The starting design is a 74-residue minibinder that lays its second and third helices against a mostly helical site on a tetratricopeptide repeat protein from Deinococcus.

Target sequence: MKPSLSAAADALHTAEQAWAAGKPQRARPQLEQALDLLTRLRPSQDRDALLARTHLGLHQLSEQAGQQGRSERHLRWGVSYARTAGDGAVRTYAQEMWNRWQSHSRQ

Starting binder sequence: MSKKLSKKEKIKLLKKIAEEYLAFMKKNGLKEDYEIMKSRYEYAGDNLKILEALALNMAEHIEFWKIKKEKKEN

The two are predicted to dock like this:
């Protein structure tokens, strides 16, 4: 409906629960909805935190599905937004995923 | 190299660097990256921490693009 941080956060939460339950196919449409809602919002650090988490979730889904190009792109954007999110935990998590991915991919 | 810049001087330098990176992205066909980074750059204002993060982000996106472009030959 109308984009809001709350609506995006709800979709992201639903996706994260589906992922934790081992149901990536149910997580994907919720992550895509969160991304669509967030890209319609004005830039803010709160938006960037949710964008980082959303992109990292899409990275994991794409990695699991063997979609190397999409996985790589989502990881890059996840790291990018995490750096401007103002949330140290999100930034640390994103950086660890980036470092691990670079070590495997550059081989 | 050891000379320290004031906060105001750092902001001015980072803005110049970010604008050079944005121009590179636009000129070289990284259109989606350009539009997204331009929007984030505009909201950054004079926030030093955000400007530092954005300049680093832009540099990494450009470097990754250069690497991928080169790998197409191999």
């Amino acid at each position: 409906m109308k984009p809001s941080l709350s609506a995006a956060a709800d979709a992201l939460h639903t996706a994260e629960q589906a992922w934790a339950a081992g149901k990536p196919q149910r997580a994907r449409p919720q992550l895509e909805q969160a991304l669509d809602l967030l890209t319609r919002l004005r830039p803010s650090q709160d938006r960037d935190a949710l964008l980082a988490r959303t992109h990292l979730g899409l990275h994991q889904l794409s990695e699991q599905a063997g979609q190397q190009g999409r996985s790589e792109r989502h990881l890059r954007w996840g790291v990018s937004y995490a750096r401007t999110a103002g949330d140290g935990a999100v930034r640390t998590y994103a950086q660890e995923m980036w470092n691990r991915w670079q070590s495997h991919s550059r081989q | 190299m050891s000379k320290k810049l004031s906060k105001k001087e750092k902001i001015k330098l980072l803005k110049k660097i970010a604008e050079e990176y944005l121009a590179f992205m636009k000129k070289n066909g990284l259109k989606e990256d350009y539009e997204i980074m331009k929007s984030r750059y505009e909201y950054a204002g004079d926030n030093l921490k955000i400007l530092e993060a954005l300049a680093l982000n832009m540099a990494e996106h450009i470097e990754f693009w250069k690497i991928k472009k080169e790998k197409k030959e191999n």

On binder helix 2, D33, I36 and M37 gather around target W77, R40 hydrogen-bonds to target S80 and T84, and Y43 rests on target P43. On helix 3, N57 hydrogen-bonds to target S80 and R83, E60 forms a salt bridge with R83, and H61 and F64 meet target R76. All structures and binding effects here are computed estimates that await experimental testing.

## Candidate 1

With R to G at position 40, the design is predicted to bind far more weakly. Arginine hydrogen-bonds to target S80 and T84 and lies against Y81. Glycine removes that side chain and may loosen the helix; no reliable binding pose emerges.

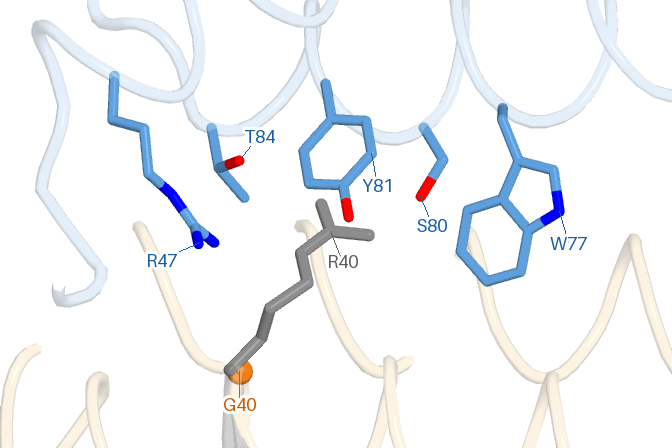
R to G at position 40, overlaid on the earlier pose, with the old residue gray, the new orange, and target S80, Y81 and T84 blue. Dashes in these pictures mark polar contacts in a single prediction; the text counts only contacts that most of the models share.

## Candidate 2

Together, I to A at position 50, L to I at position 56 and I to V at position 67 come out far behind in the prediction. Originally I50 touches target Q45, L56 touches target R83, and I67 has no lasting partner. The variant cannot be placed confidently. Lost packing is plausible, but no single substitution can be blamed.

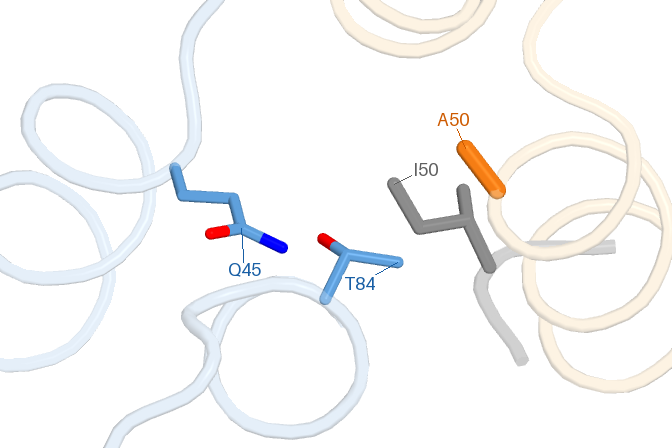
I to A at position 50, near target Q45 and T84.

## Candidate 3

Combining E to K at position 19, Y to V at position 41 and M to L at position 58 is predicted to boost binding. None of these positions consistently contacts the target, before or after, but binder D33 gains a salt bridge to target R73, suggesting an indirect effect. All three are carried forward.

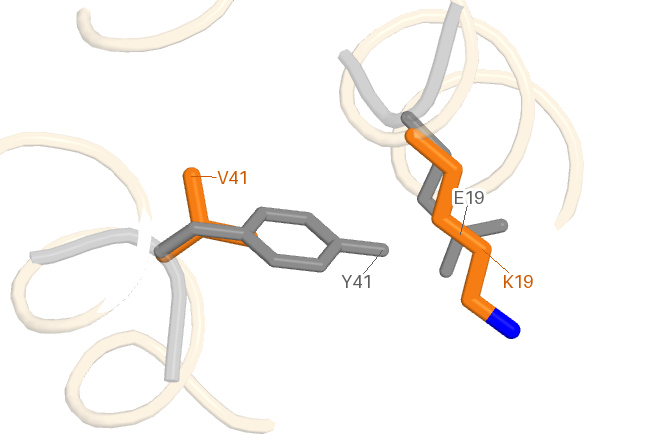
E to K at position 19 and Y to V at position 41, with no target residue nearby.

## Candidate 4

After F to A at position 64, the binder is predicted to bind more tightly. Phenylalanine touches target E72 and R76, alanine only R76. That arginine also loses a salt bridge from binder D33 and a hydrogen bond from binder H61, so the contacts do not explain the gain. A64 joins the best design so far.

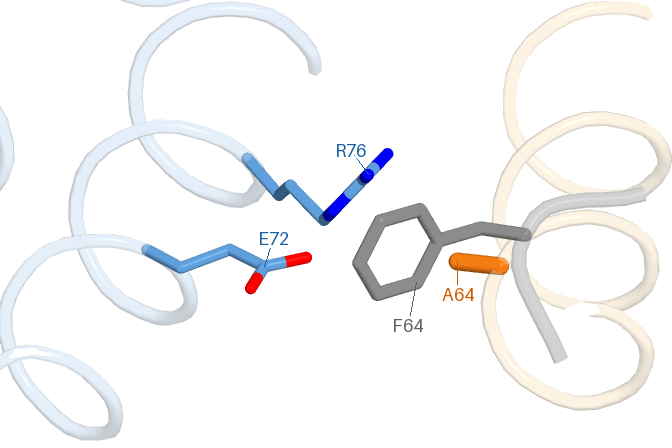
F to A at position 64, beside target E72 and R76.

## Candidate 5

Changing D to E at position 33 leaves predicted binding about the same. The longer acid still meets target W77 but loses the salt bridge to R73, suggesting that this bridge is dispensable. D33 stays.

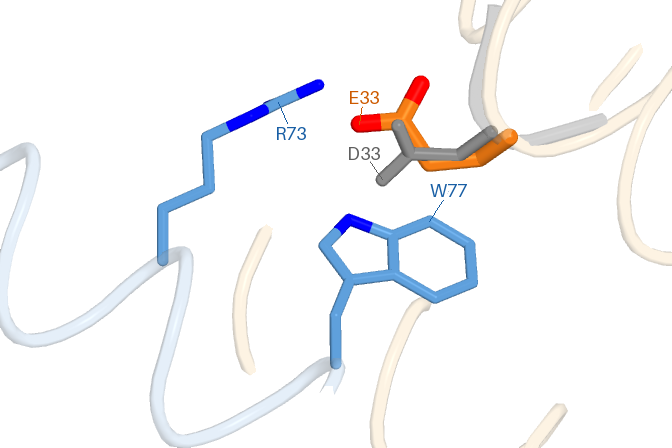
D to E at position 33, with target R73 and W77.

## Candidate 6

The substitution A to R at position 53 is predicted to diminish binding. Arginine keeps alanine's contact with target R83 and adds a hydrogen bond to its backbone, but approaches target R91. Repulsion between the positive charges may outweigh the new bond.

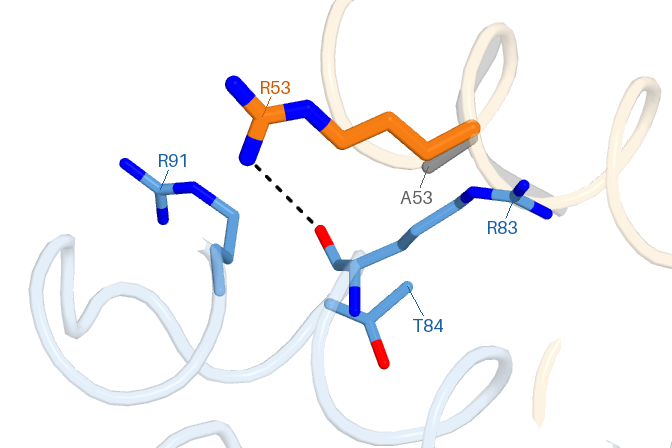
A to R at position 53, near target R83 and R91.

## Candidate 7

With R to N at position 40, the design falls far behind in the prediction, and its pose is uncertain. Asparagine can form hydrogen bonds, but is probably too short to reproduce arginine's links to target S80 and T84.

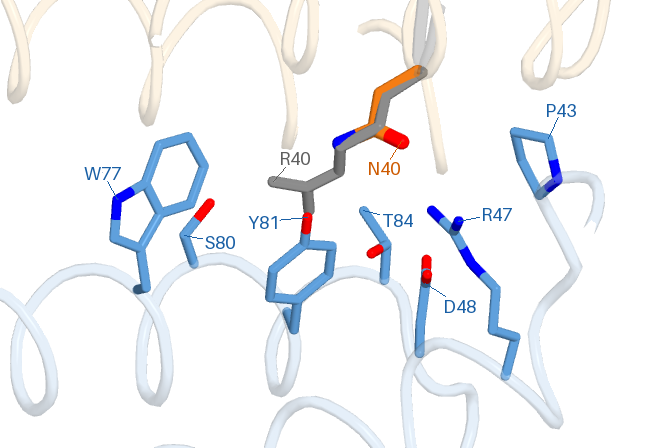
R to N at position 40, overlaid on the earlier pose beside target S80, Y81 and T84.

## Candidate 8

Changing Y to R at position 43 is predicted to diminish binding sharply. Contact with target P43 survives, but a positive charge now sits near target R42. Repulsion is a likely cause, along with losing an aromatic ring well suited to lying against proline.

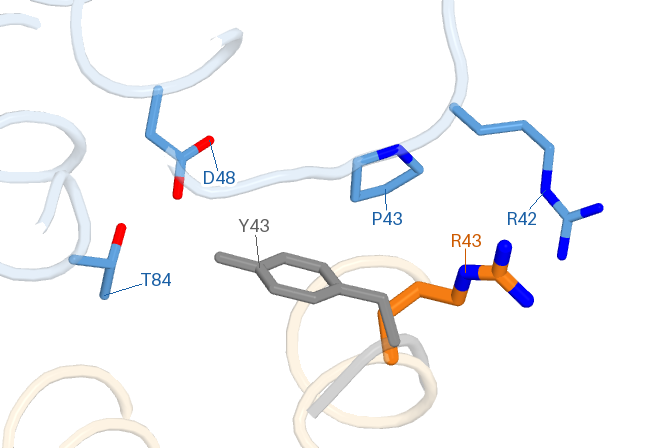
Y to R at position 43, with target R42 and P43.

## Candidate 9

The variant with H to F at position 61 comes out ahead in the prediction. In the best design so far, histidine touches only target W77, whereas phenylalanine reaches R76, W77 and S80. The larger, nonpolar ring seems to fill this patch better, and it is kept.

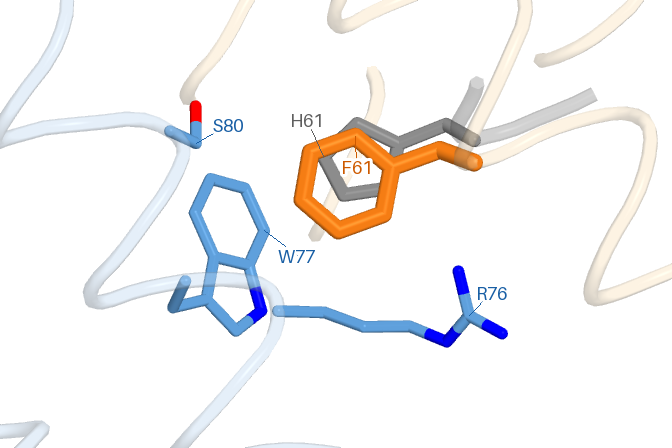
H to F at position 61, among target R76, W77 and S80.

## Candidate 10

Predicted binding holds level with S to A at position 39. Both residues merely graze target P43, so the serine hydroxyl appears to add little. The substitution is not adopted.

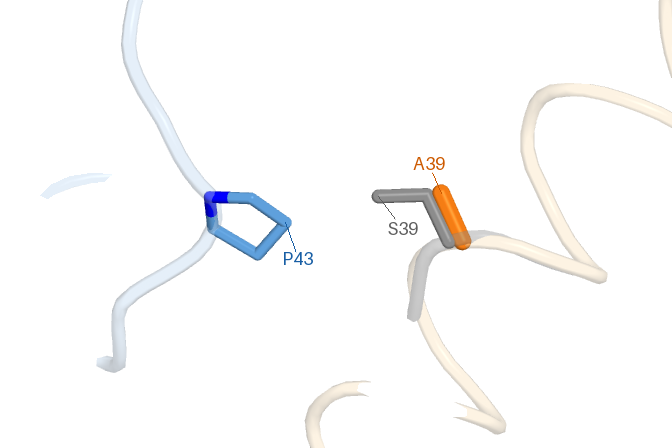
S to A at position 39, near target P43.

## Candidate 11

Changing Y to R at position 21 makes little difference to the prediction. Neither side chain engages the target from this spot on helix 1, which may explain the tolerance. Y21 remains.

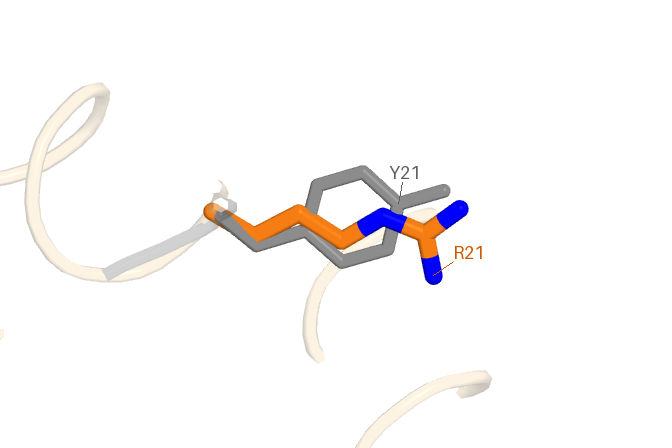
Y to R at position 21, with no target residue in range.

## Candidate 12

A design combining Y to W at position 43, N to Q at position 57 and K to Y at position 68 is predicted to bind much more weakly. W43 adds target Q45 to the contacts with P43 and S44, while Y68 loses a faint contact with target E72. Q57 still hydrogen-bonds to target R83 but no longer to S80. That loss is a plausible cause, though it is not isolated.

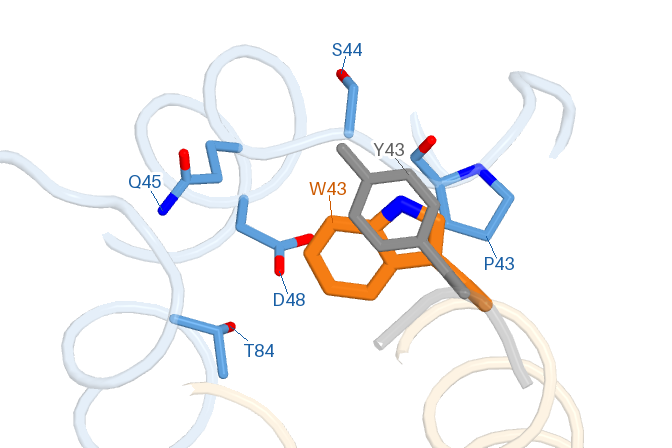
Y to W at position 43, beside target P43, S44 and Q45.

## Candidate 13

The substitution R to T at position 40 is predicted to diminish binding greatly, leaving no dependable pose. Like glycine and asparagine, threonine lacks arginine's length and charged tip, which the site around target S80, Y81 and T84 appears to need.

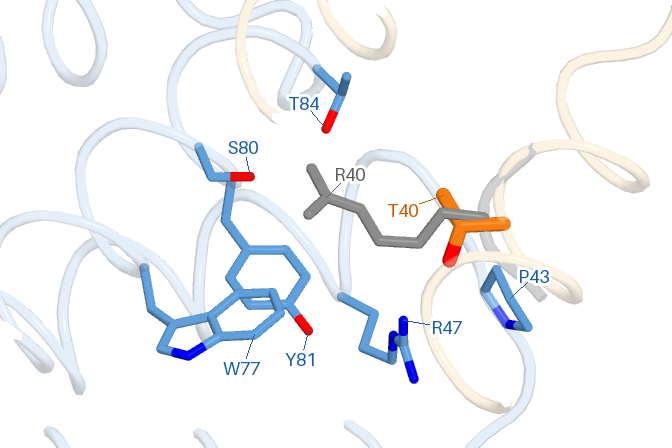
R to T at position 40, overlaid on the earlier pose near target S80, Y81 and T84.

## Candidate 14

With E to D at position 60, the design comes out far behind in the prediction. Both acids form a salt bridge with target R83, so the contacts offer no clear explanation. Aspartate's shorter reach or lower helix propensity could be responsible.

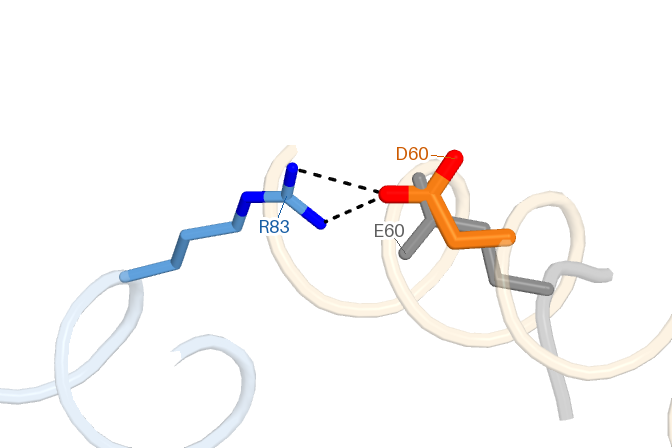
E to D at position 60, with target R83.

## Candidate 15

Changing K to N at position 4 leaves predicted binding essentially unchanged. This loop position has no persistent target partner with either residue, and K4 is retained.

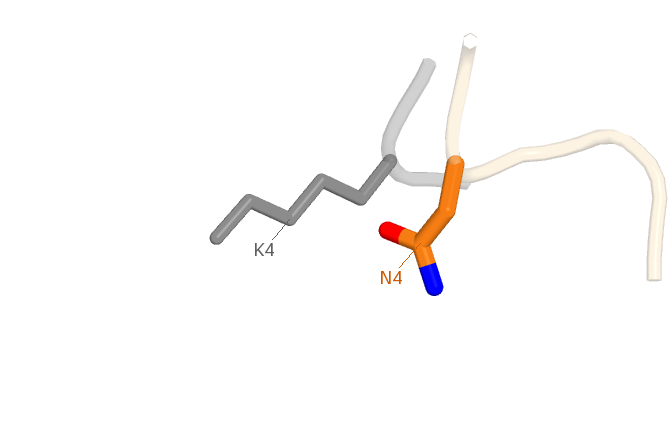
K to N at position 4, with no target residue close by.

## Candidate 16

Together, L to M at position 30, D to E at position 33 and F to H at position 61 come out about level in the prediction. Position 30 stays off the interface. E33 loses the salt bridge to target R73, but binder E32 gains one. H61 gives up target R76, keeps W77 and hydrogen-bonds to S80. These exchanges may offset one another, and none is adopted.

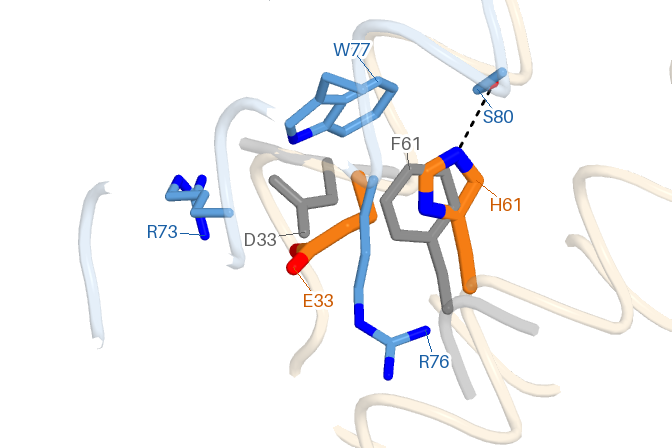
F to H at position 61 and D to E at position 33, with target R73, R76, W77 and S80.

## Candidate 17

After I to L at position 36, the binder is predicted to bind more weakly. Both isomers lie against target W77, so the contacts do not distinguish them. Isoleucine's branching may fit the indole ring better.

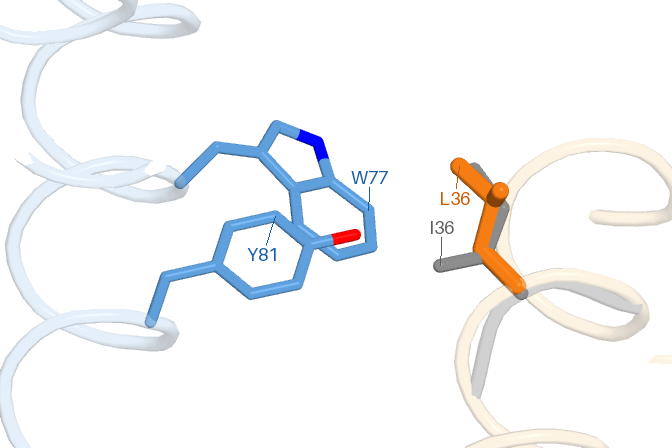
I to L at position 36, beside target W77 and Y81.

## Candidate 18

The prediction hardly moves with E to A at position 70. Neither residue holds on to the target from this end of helix 3, so the charge seems unimportant. E70 stays.

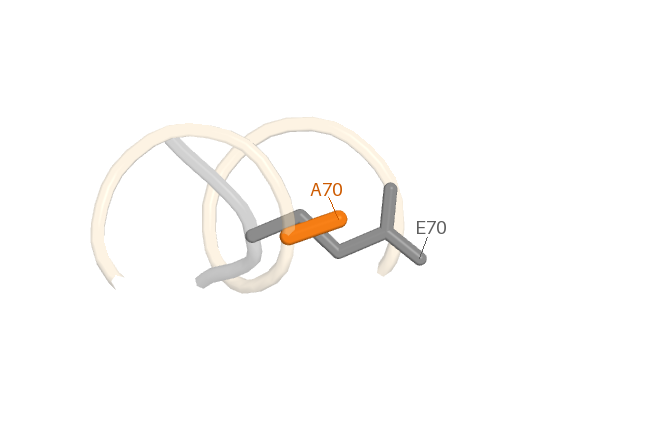
E to A at position 70, with no target residue near enough to draw.

## Candidate 19

With S to N at position 39, predicted binding is on a par with the best design so far. Asparagine loses serine's glancing contact with target P43, again suggesting a peripheral position. S39 is kept.

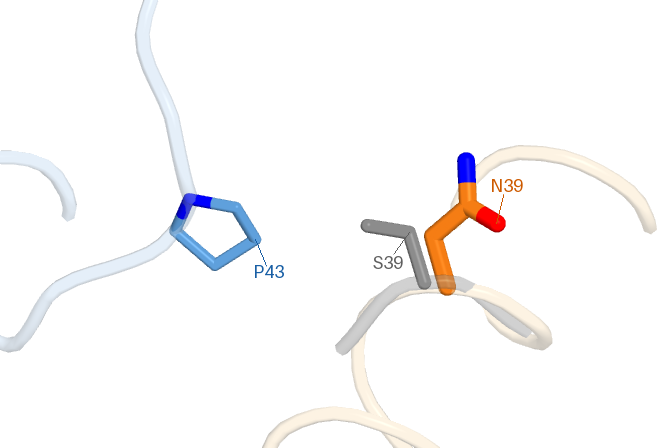
S to N at position 39, near target P43.

## The resulting design

The best design overall is candidate 9, predicted to bind far more tightly than the start, with a confidently modelled interface. It carries K19, V41, L58, F61 and A64.

Final binder sequence: MSKKLSKKEKIKLLKKIAKEYLAFMKKNGLKEDYEIMKSRVEYAGDNLKILEALALNLAEFIEAWKIKKEKKEN

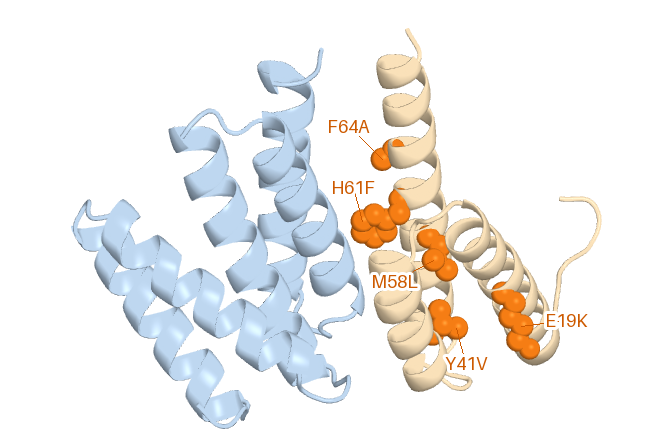
The final complex, with the target pale blue, the binder pale orange and the substituted side chains as orange spheres.

The predictions favor a polar center aimed at target S80, R83 and T84. It calls for arginine at binder position 40, glutamate rather than aspartate at 60, and probably asparagine at 57. Around it they favor well-fitted packing: I36, M37 and F61 against target W77, Y43 against target P43 and S44, and A53, L54 and L56 along target R83 and T84. Alanine is preferred to phenylalanine at binder position 64, and histidine at 61 can draw level when other substitutions accompany it.

The predictions argue against shortening binder residue 40 and against placing arginine at 43 or 53, near the target's own arginines. Even conservative substitutions at 36 and 60 carry a predicted cost, so side-chain length and shape deserve as much attention as charge.